# Shaping a minibinder against Penitrem biosynthesis cluster 1 protein I

Our target was Penitrem biosynthesis cluster 1 protein I, from Penicillium: MSSFKSQCEIIIDKPAHVVYDFVTTVSNWIGIHPACKGIEGDDGLDKEATVGLRFTETIDVRGWVFQCHWEVRKMVKDQYFEFSLPTDFILPPVYNTIITYIFDPIGDNKTRFIRTMINCTNADATPEQKADFADTDMHTDYLNAVKARLEMS

We began with this 65-residue minibinder: MSEERIEHDKAAHKEFMEMVKEYHKKLKKASPEEKARLKEEFKEKALEFANENFTMPLPFSVKLD

The two are predicted to dock like this:
Amino acid sequence: MSSFKSQCEIIIDKPAHVVYDFVTTVSNWIGIHPACKGIEGDDGLDKEATVGLRFTETIDVRGWVFQCHWEVRKMVKDQYFEFSLPTDFILPPVYNTIITYIFDPIGDNKTRFIRTMINCTNADATPEQKADFADTDMHTDYLNAVKARLEMS
Amino acid sequence: MSEERIEHDKAAHKEFMEMVKEYHKKLKKASPEEKARLKEEFKEKALEFANENFTMPLPFSVKLD
């Protein structure tokens, strides 16, 4: 049993509470996250998420369409947002994925916006799989899309 | 990500979803005791299939209900 962590970050020219409010309103991801084609789930997707909120993300990766089922695990207002797989779901080829966003203020008007991903697997990873777990290109594209959206207005 | 690996795992995912559909059919017909057994059987088969057939760490998930 192994876990693999990757991390990426950018600087957004907005206060941390602005970035936090946008990201924790999960319906905002539609059309922003490169792979996200849809979000559905419990009531409250159009406002700040709460711990225990469950939602389903429809993902399209180069024509491979699949669903990720998520549950919000931890939130610290304007600082931290974490979600992972519900315990009653089956997730091949990994058995858990944990996504964490950190919103570190830089002075009054900028945010260090950090995304961490942890994938938990039942088997040893091949070198190619380890490279996939370490690859943050699509995730960095998401962070840049959030930056562009927020700095546009 | 390799295009060859994406196409491989996409094909594996289609096969996996056919297994999911067969278990949904069995669950609709099952007694409460049989539903519990079928869910445990599915979990074992799903994990075995995933470990043998998927090469990429894309976090897809399924529900049986």

Let me walk you around the site. The target's strands presented an aromatic patch at Trp64 and Phe66, with hydrogen-bonding partners at Gln67 and His69. Nearby ran a largely hydrophobic stretch from Phe89 to Val94, and a target helix contributed Gln129, Asp132 and Phe133. The binder met this surface with two helices and a long C-terminal loop.

Every structure and outcome here came from computation, and none from experiment. Each variant was built on and compared with the best design so far, which I'll call the template.

## The helices and the start of the loop

Per the model, L47V/M56I probably enhanced recognition of the target. The binder's Met56 had only grazed the target's Pro93 and Asp132, whereas Ile56 rested against its Trp64. Binder position 47 hardly reached the target's Asn122 before or after. The new contact with the indole ring was a plausible source of the gain, though the substitutions were not separated and that contact was faint in later models. Both were carried forward.

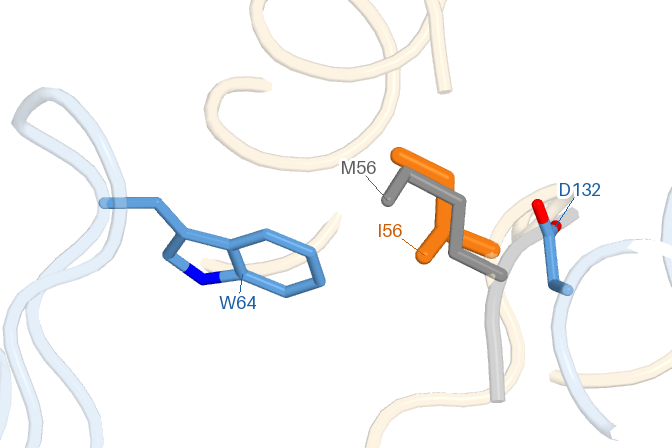
Here is M56I near the target's Trp64 and Asp132, with the old side chain gray, the new one orange and target residues blue. Throughout, dashed lines are the polar contacts of just the one model drawn; the discussion ignores those that don't recur across predictions.

Following A46V/L58M, the binder was predicted to bind more strongly. Its Ala46 had scarcely reached the target's Ile90 and Pro92, and the larger valine settled against both. The binder's Met58 kept leucine's contacts with the target's Trp64 and Phe66 and extended to Val61. Either change could have helped by filling hydrophobic space, and this variant became the template.

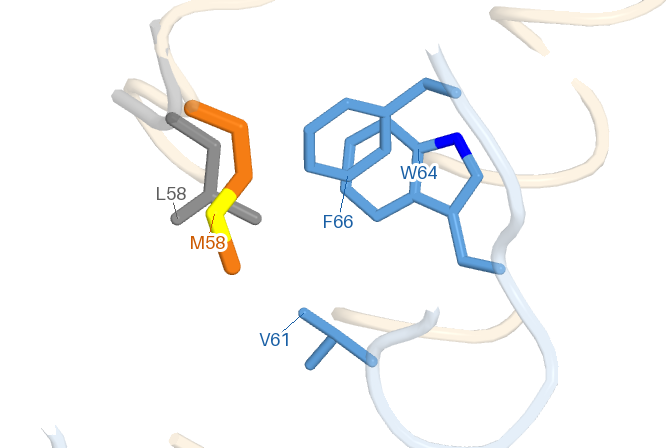
L58M is shown with the target's Val61, Trp64 and Phe66.

Once H13I/N51F was made, the binder was expected to grip far more loosely than the template. Its His13 had hydrogen-bonded to the target's Trp64 and leaned on both Trp64 and Phe66; isoleucine kept only the packing against Trp64. The binder's Phe51 reached much more of the target than asparagine had, including Pro93, Gln129 and Phe133. Notice that all those new contacts did not rescue the pair.

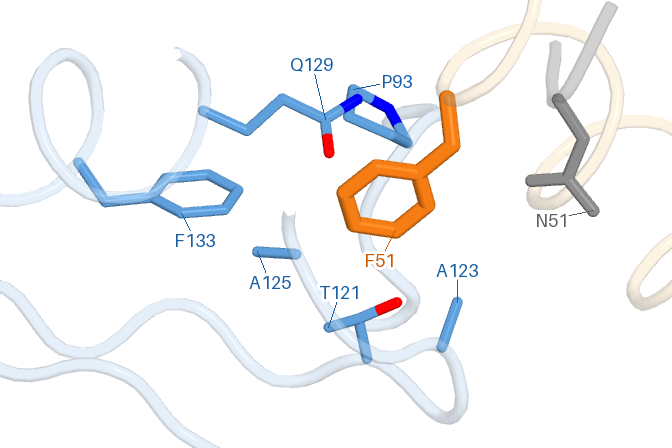
N51F appears among the target's Pro93, Thr121, Ala123, Ala125, Gln129 and Phe133.

For predicted binding, V46I/V47I was essentially inconsequential. In the binder's second helix, Ile46 covered the target's Ile90 and Pro92 as valine had, and Ile47 newly reached Ile90. However, the binder's Phe60 came away from the target's Pro92. The extra bulk seemed to trade one contact for another, and the template stayed as it was.

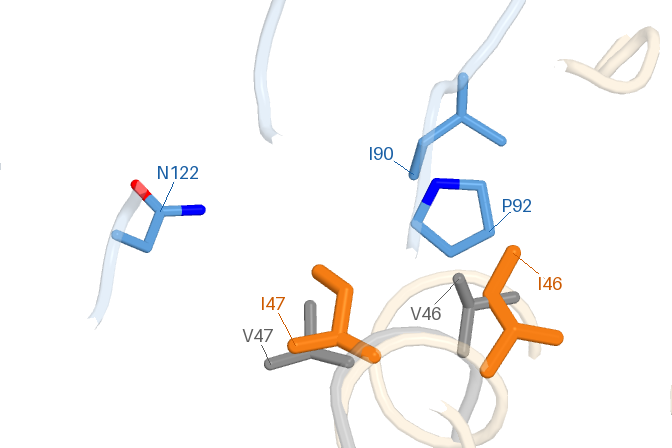
V46I/V47I is drawn beside the target's Ile90, Pro92 and Asn122.

Due to K10G/F42Y, the modelled interaction was severely undermined. The binder's Lys10 had hydrogen-bonded to the backbone of the target's Gly63 and lain against Gly63 and Trp64, while the binder's Phe42 only brushed the target's Ile90. The variant could not be placed reliably, so I had no new contacts to interpret. Glycine removed a contacting side chain and may have loosened the first helix, but the tyrosine could also have contributed.

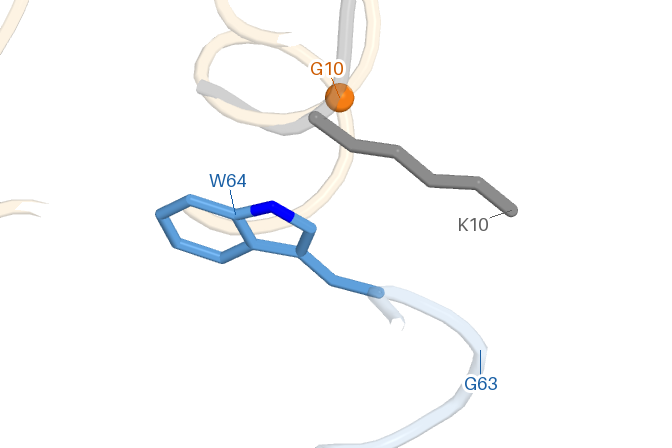
K10G is laid onto the template's pose, next to the target's Gly63 and Trp64.

## The acidic patches and the chain ends

According to the model, R5Q/I56F probably impaired recognition greatly. The binder's Arg5 had formed salt bridges with the target's Glu128 and Asp132, which neutral glutamine could not replace. The binder's Phe56 pressed on the target's Asp132 and Phe133, while its neighbor Pro57 lost contact with that aspartate. Lost charge pairing and a crowded loop were both reasonable suspects.

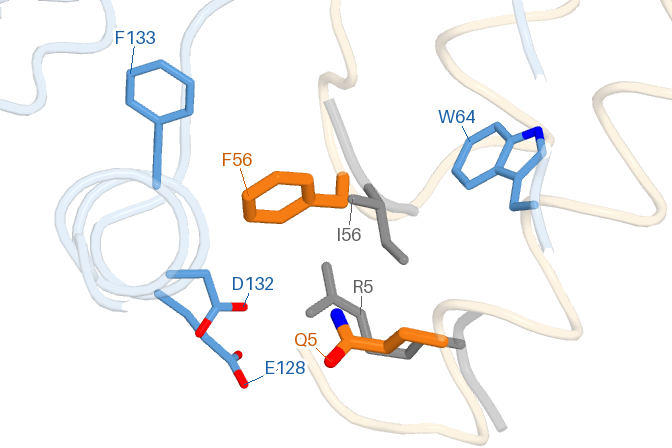
R5Q/I56F is shown with the target's Trp64, Glu128, Asp132 and Phe133.

After I56V/D65A, the binder was predicted to bind more weakly. Its Val56 rested on the target's Trp64, and its residue 65 remained barely within reach of the target's Asp88, so the local contacts did not explain the decline. The losses lay elsewhere: the binder's Met1, Lys43 and Leu64 let go of the target's Arg62, Ile90 and Phe89, respectively.

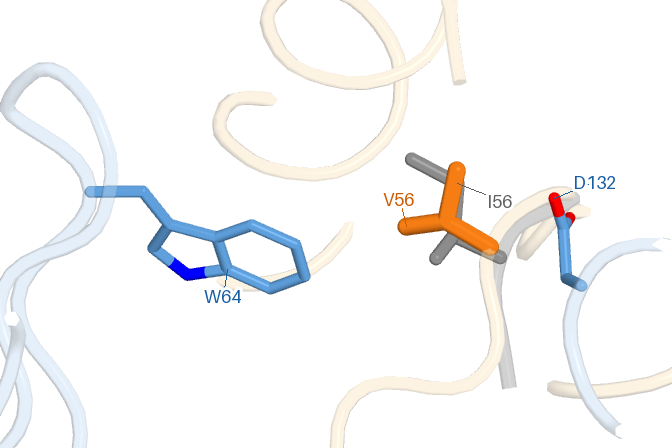
I56V appears beside the target's Trp64 and Asp132.

With M1Y/K63D in place, the expected grip was looser than the template's. The binder's Tyr1 preserved a backbone hydrogen bond to the target's Arg62 and added contact with Asp132. At the other end, the binder's Lys63 had formed a salt bridge with the target's Asp88. Now the binder's Asp63 and Asp65 both sat near that carboxylate, suggesting that attraction had given way to repulsion.

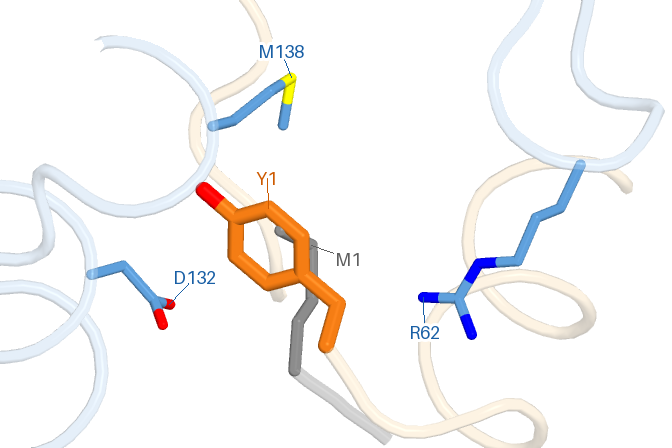
M1Y is drawn with the target's Arg62, Asp132 and Met138.

## The aromatic patch and the strand edges

Owing to K10I/V62Y, the computed interaction was weakened. The binder's Ile10 still touched the target's Trp64 but could not supply lysine's hydrogen bond to Gly63. The binder's Tyr62 kept its backbone pairing with the target's Ile90 and added packing on Ile90 and Pro92. Meanwhile, the binder's Lys43 and Val46 both lost that isoleucine, so the large ring may simply have displaced existing contacts.

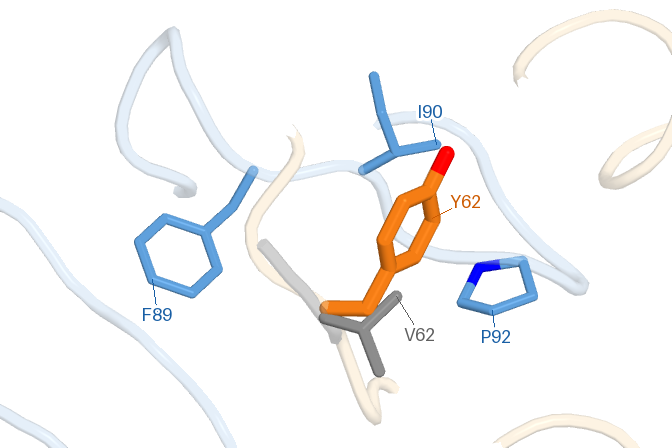
V62Y is shown against the target's Phe89, Ile90 and Pro92.

For binding to the target, H13V/K63L was predicted to be very harmful. The substitutions removed the binder's ring on the target's Trp64 and Phe66, along with the charge that had paired with the target's Asp88. No trustworthy arrangement of the complex emerged, and either loss could have mattered.

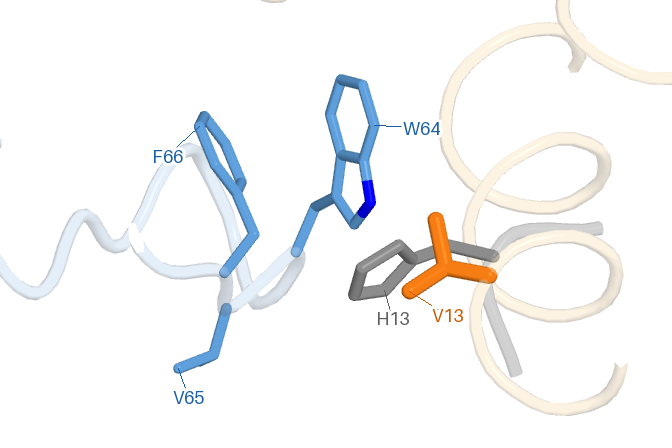
H13V appears with the target's Trp64, Val65 and Phe66.

Per the model, D9A/M58Y probably impaired recognition severely. The binder's Ala9 still met the target's Trp64, as aspartate had. Its Tyr58 kept the target's Val61 and Phe66 but left Trp64 and reached Met138, and the binder's Lys10 lost its hydrogen bond to the target's Gly63. I would infer that a rigid ring fitted position 58 less well than flexible methionine.

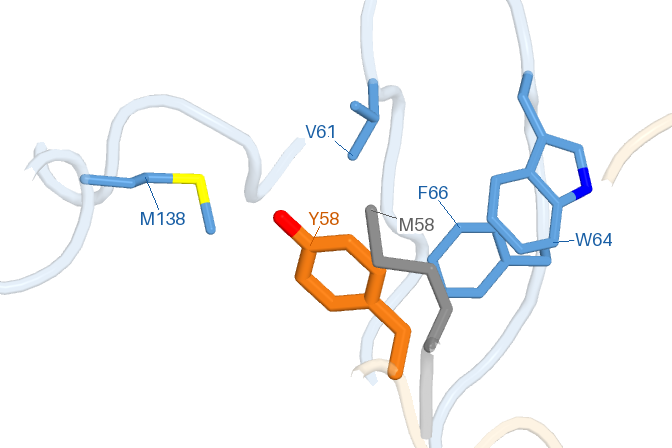
M58Y is drawn among the target's Val61, Trp64, Phe66 and Met138.

Following S61K/L64M, predicted binding was far weaker. The binder's Ser61 had paired with the backbone of the target's Gln67 and hydrogen-bonded to His69 through both backbone and hydroxyl. The binder's Leu64 had paired with the backbone of the target's Asp88 while covering Phe89 and Ile90. The variant had no dependable pose; perhaps a long lysine could not fit where serine had nestled.

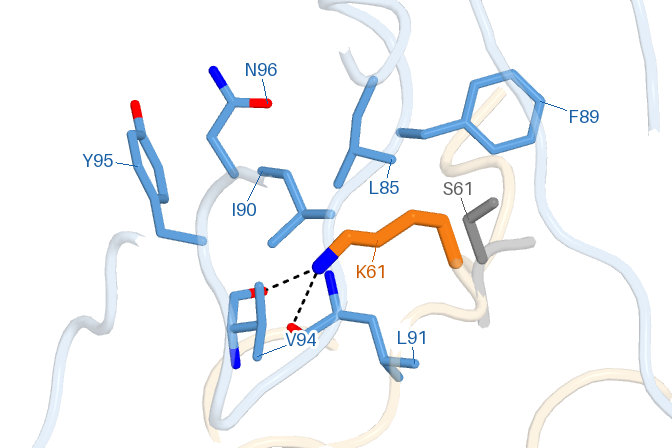
S61K is shown with target residues including Leu85, Phe89, Leu91 and Tyr95.

Once M58I/S61I was introduced, the binder was expected to hold on far more loosely. Its Ile58 kept the target's Trp64 and Phe66 but fell short of Val61. Its Ile61 touched the target's His69, Leu85, Pro86 and Phe89, yet serine's hydrogen bonds to Gln67 and His69 were gone. Added hydrophobic contact was apparently a poor exchange for that polar network.

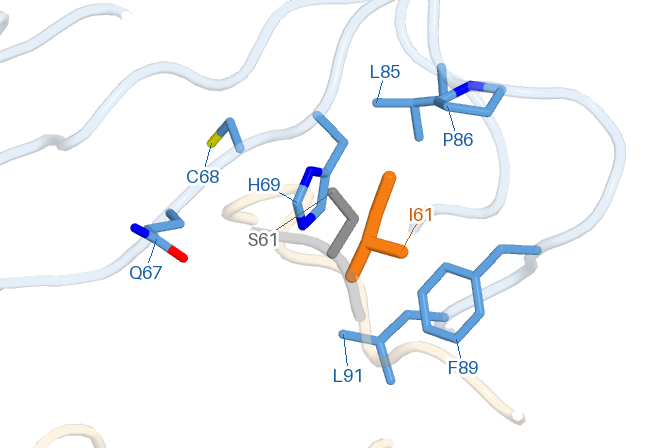
S61I appears near the target's Gln67, His69, Leu85, Pro86 and Phe89.

## Between the target's strands and helix

Due to K10N/A11K/H13F/P57F, the modelled interaction was reinforced. The binder's Pro57 had touched the target's Asp132 and Phe133. Phenylalanine kept both, reached the target's Leu91, Pro93, Val94 and Asn119, and made a backbone hydrogen bond to Asp132, plausibly using the amide hydrogen that proline lacks.

In the binder's first helix, Phe13 gave up histidine's hydrogen bond but stayed on the target's Trp64 and Phe66. The binder's Asn10 preserved the bond to the target's Gly63, and its Lys11 found no steady partner. The gain came even though the binder's Arg5 lost its salt bridge to the target's Asp132. Position 57 looked the likeliest contributor, but all four substitutions entered the template together.

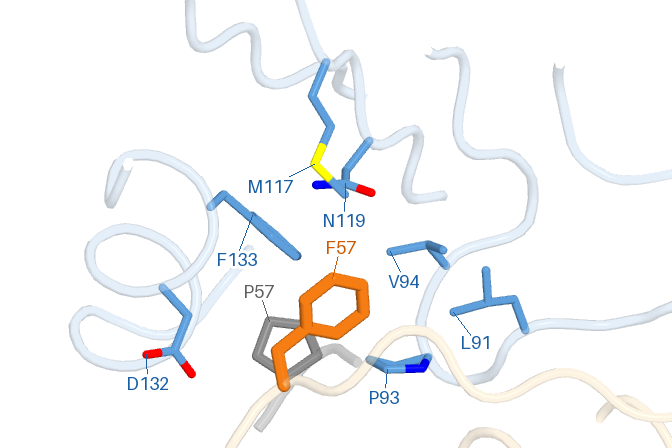
P57F is drawn among the target's Leu91, Pro93, Val94, Asn119, Asp132 and Phe133.

For computed binding, F13V/D65H was highly damaging. The binder's Phe13 had covered the target's Trp64 and Phe66, whereas its Asp65 only skimmed the target's Asp88. The variant's placement was too uncertain to read contacts from. Still, as with the earlier valine and isoleucine at binder position 13, losing the ring accompanied a large decline.

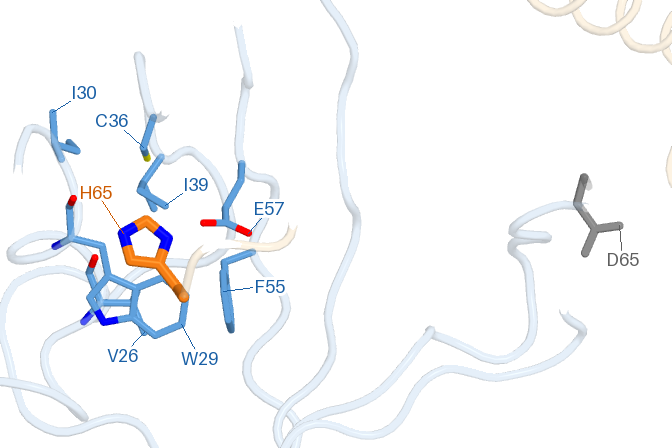
D65H is laid onto the template's pose, with target residues including Trp29, Ile30, Phe55 and Glu57.

In the model, N51F/S61Q probably impaired recognition a great deal. The binder's Asn51 had hydrogen-bonded to the target's Gln129; phenylalanine bonded to it through the backbone and again spread over the nearby surface. The binder's Gln61 retained a hydrogen bond to the backbone of the target's His69 but lost the rest of serine's network, including the pairing with Gln67. Polarity alone did not seem enough to replace serine, although Phe51 may have shared the blame.

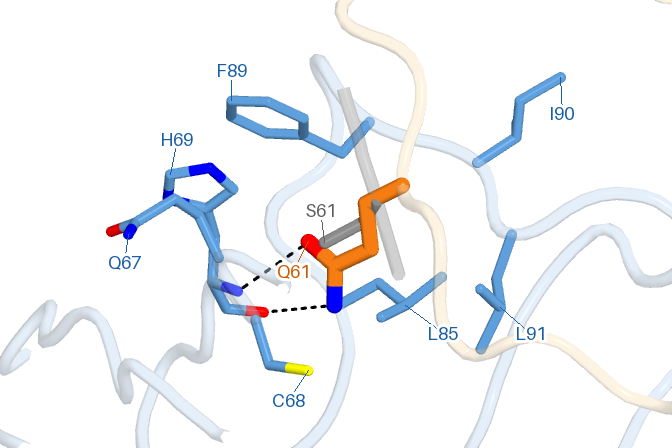
S61Q is shown near the target's Gln67, Cys68, His69, Leu85 and Leu91.

Following I6V/F13H/V46A/F57P, the binder was predicted to bind far more weakly. Its Pro57 retreated to the target's Asp132 and Phe133, its Ala46 gave up packing on the target's Ile90 and Pro92, and its Val6 lost the target's Arg62. The binder's His13 regained its hydrogen bond and Arg5 its salt bridge, but these apparently could not offset the lost packing.

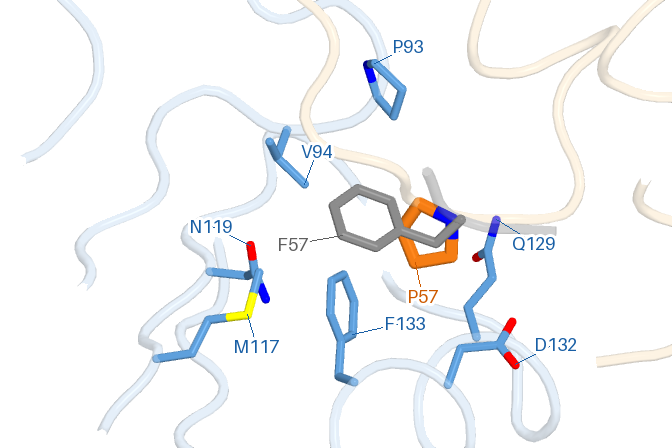
F57P appears with the target's Pro93, Val94, Asn119, Gln129, Asp132 and Phe133.

Once F13H/V46A/I56M/F57P was made, the expected grip was again far looser than the template's. This time the binder kept Ile6, and its Met56 rested on the target's Trp64, which isoleucine had only grazed. The same packing vanished at binder positions 46 and 57, pointing to the three shared reversions as the likely cause without separating them.

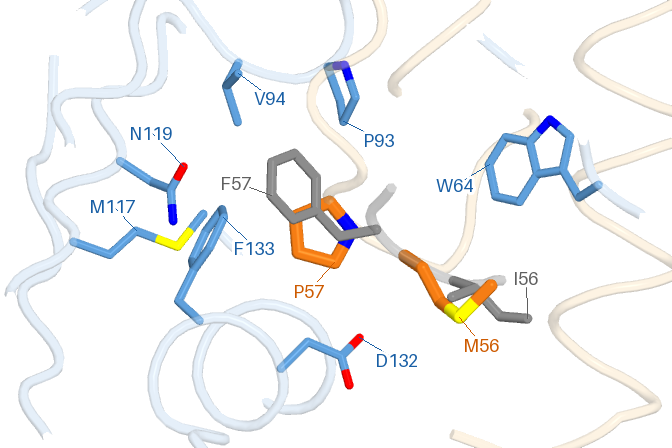
I56M/F57P is drawn with target residues including Trp64, Pro93, Val94, Asp132 and Phe133.

As a result of H8R/F16L/V47L/F57P, the predicted interaction was undermined. Binder position 8 had no stable partner either way, and the binder's Leu16 still met the target's Pro92. Its Leu47 lost the target's Pro93, and its Pro57 again surrendered phenylalanine's broad contacts. The decline was milder than in the previous two variants, consistent with some value in keeping the binder's Phe13, Val46 or both.

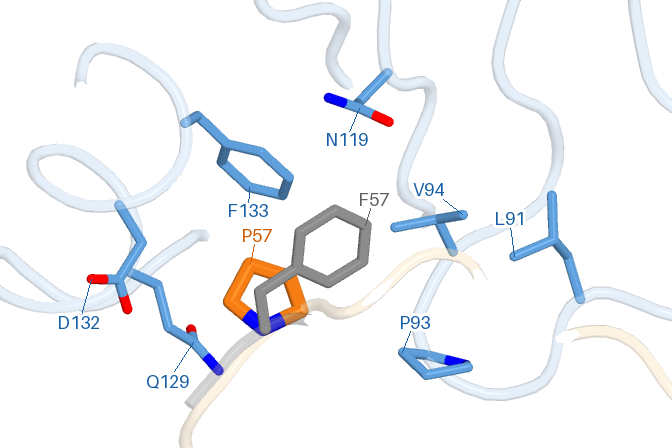
F57P is shown beside the target's Leu91, Pro93, Val94, Asn119, Asp132 and Phe133.

## The interface as a whole

The best design came from K10N/A11K/H13F/P57F, on top of L47V/M56I and A46V/L58M. It was predicted to bind far better than the starting design, with a confidently modelled interface.

Here is its sequence: MSEERIEHDNKAFKEFMEMVKEYHKKLKKASPEEKARLKEEFKEKVVEFANENFTIFMPFSVKLD

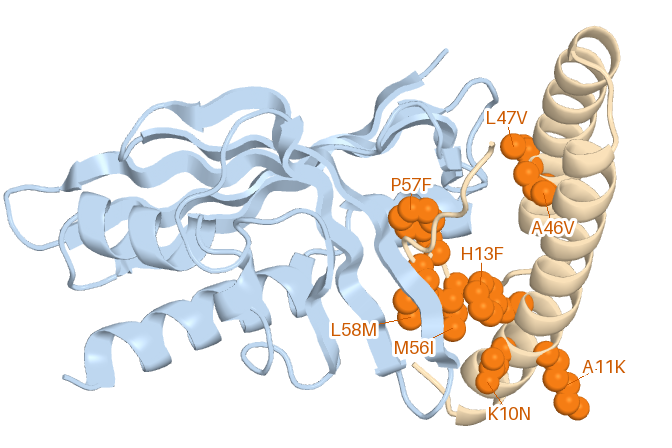
The whole final complex is shown with the target pale blue, the binder pale orange and the side chains that differ from the start as orange spheres.

So what did this target want? Because substitutions always came in groups, my answers for single positions are inferences. Over the target's Trp64 and Phe66, the predictions favored a ring at binder position 13, either phenylalanine or histidine, and a flexible methionine at 58. At binder position 10, they favored a hydrogen-bond donor, such as lysine or asparagine, for the backbone of the target's Gly63.

Along the target's hydrophobic stretch, they favored phenylalanine at binder position 57, reaching across to the target's Phe133, and valines at binder positions 46 and 47, where isoleucines did about as well. In the binder's tail, they favored small, hydrogen-bonding Ser61 against the target's Gln67 and His69, intact backbone pairing by the binder's Val62 and Leu64, and a positive charge at 63 beside the target's Asp88.

What the predictions argued against in the binder was valine or isoleucine at 13, larger side chains at 61, a return to proline at 57, and negative charge at 63. They also warned against bulky side chains that won new contacts while disrupting the existing fit on the target's strands.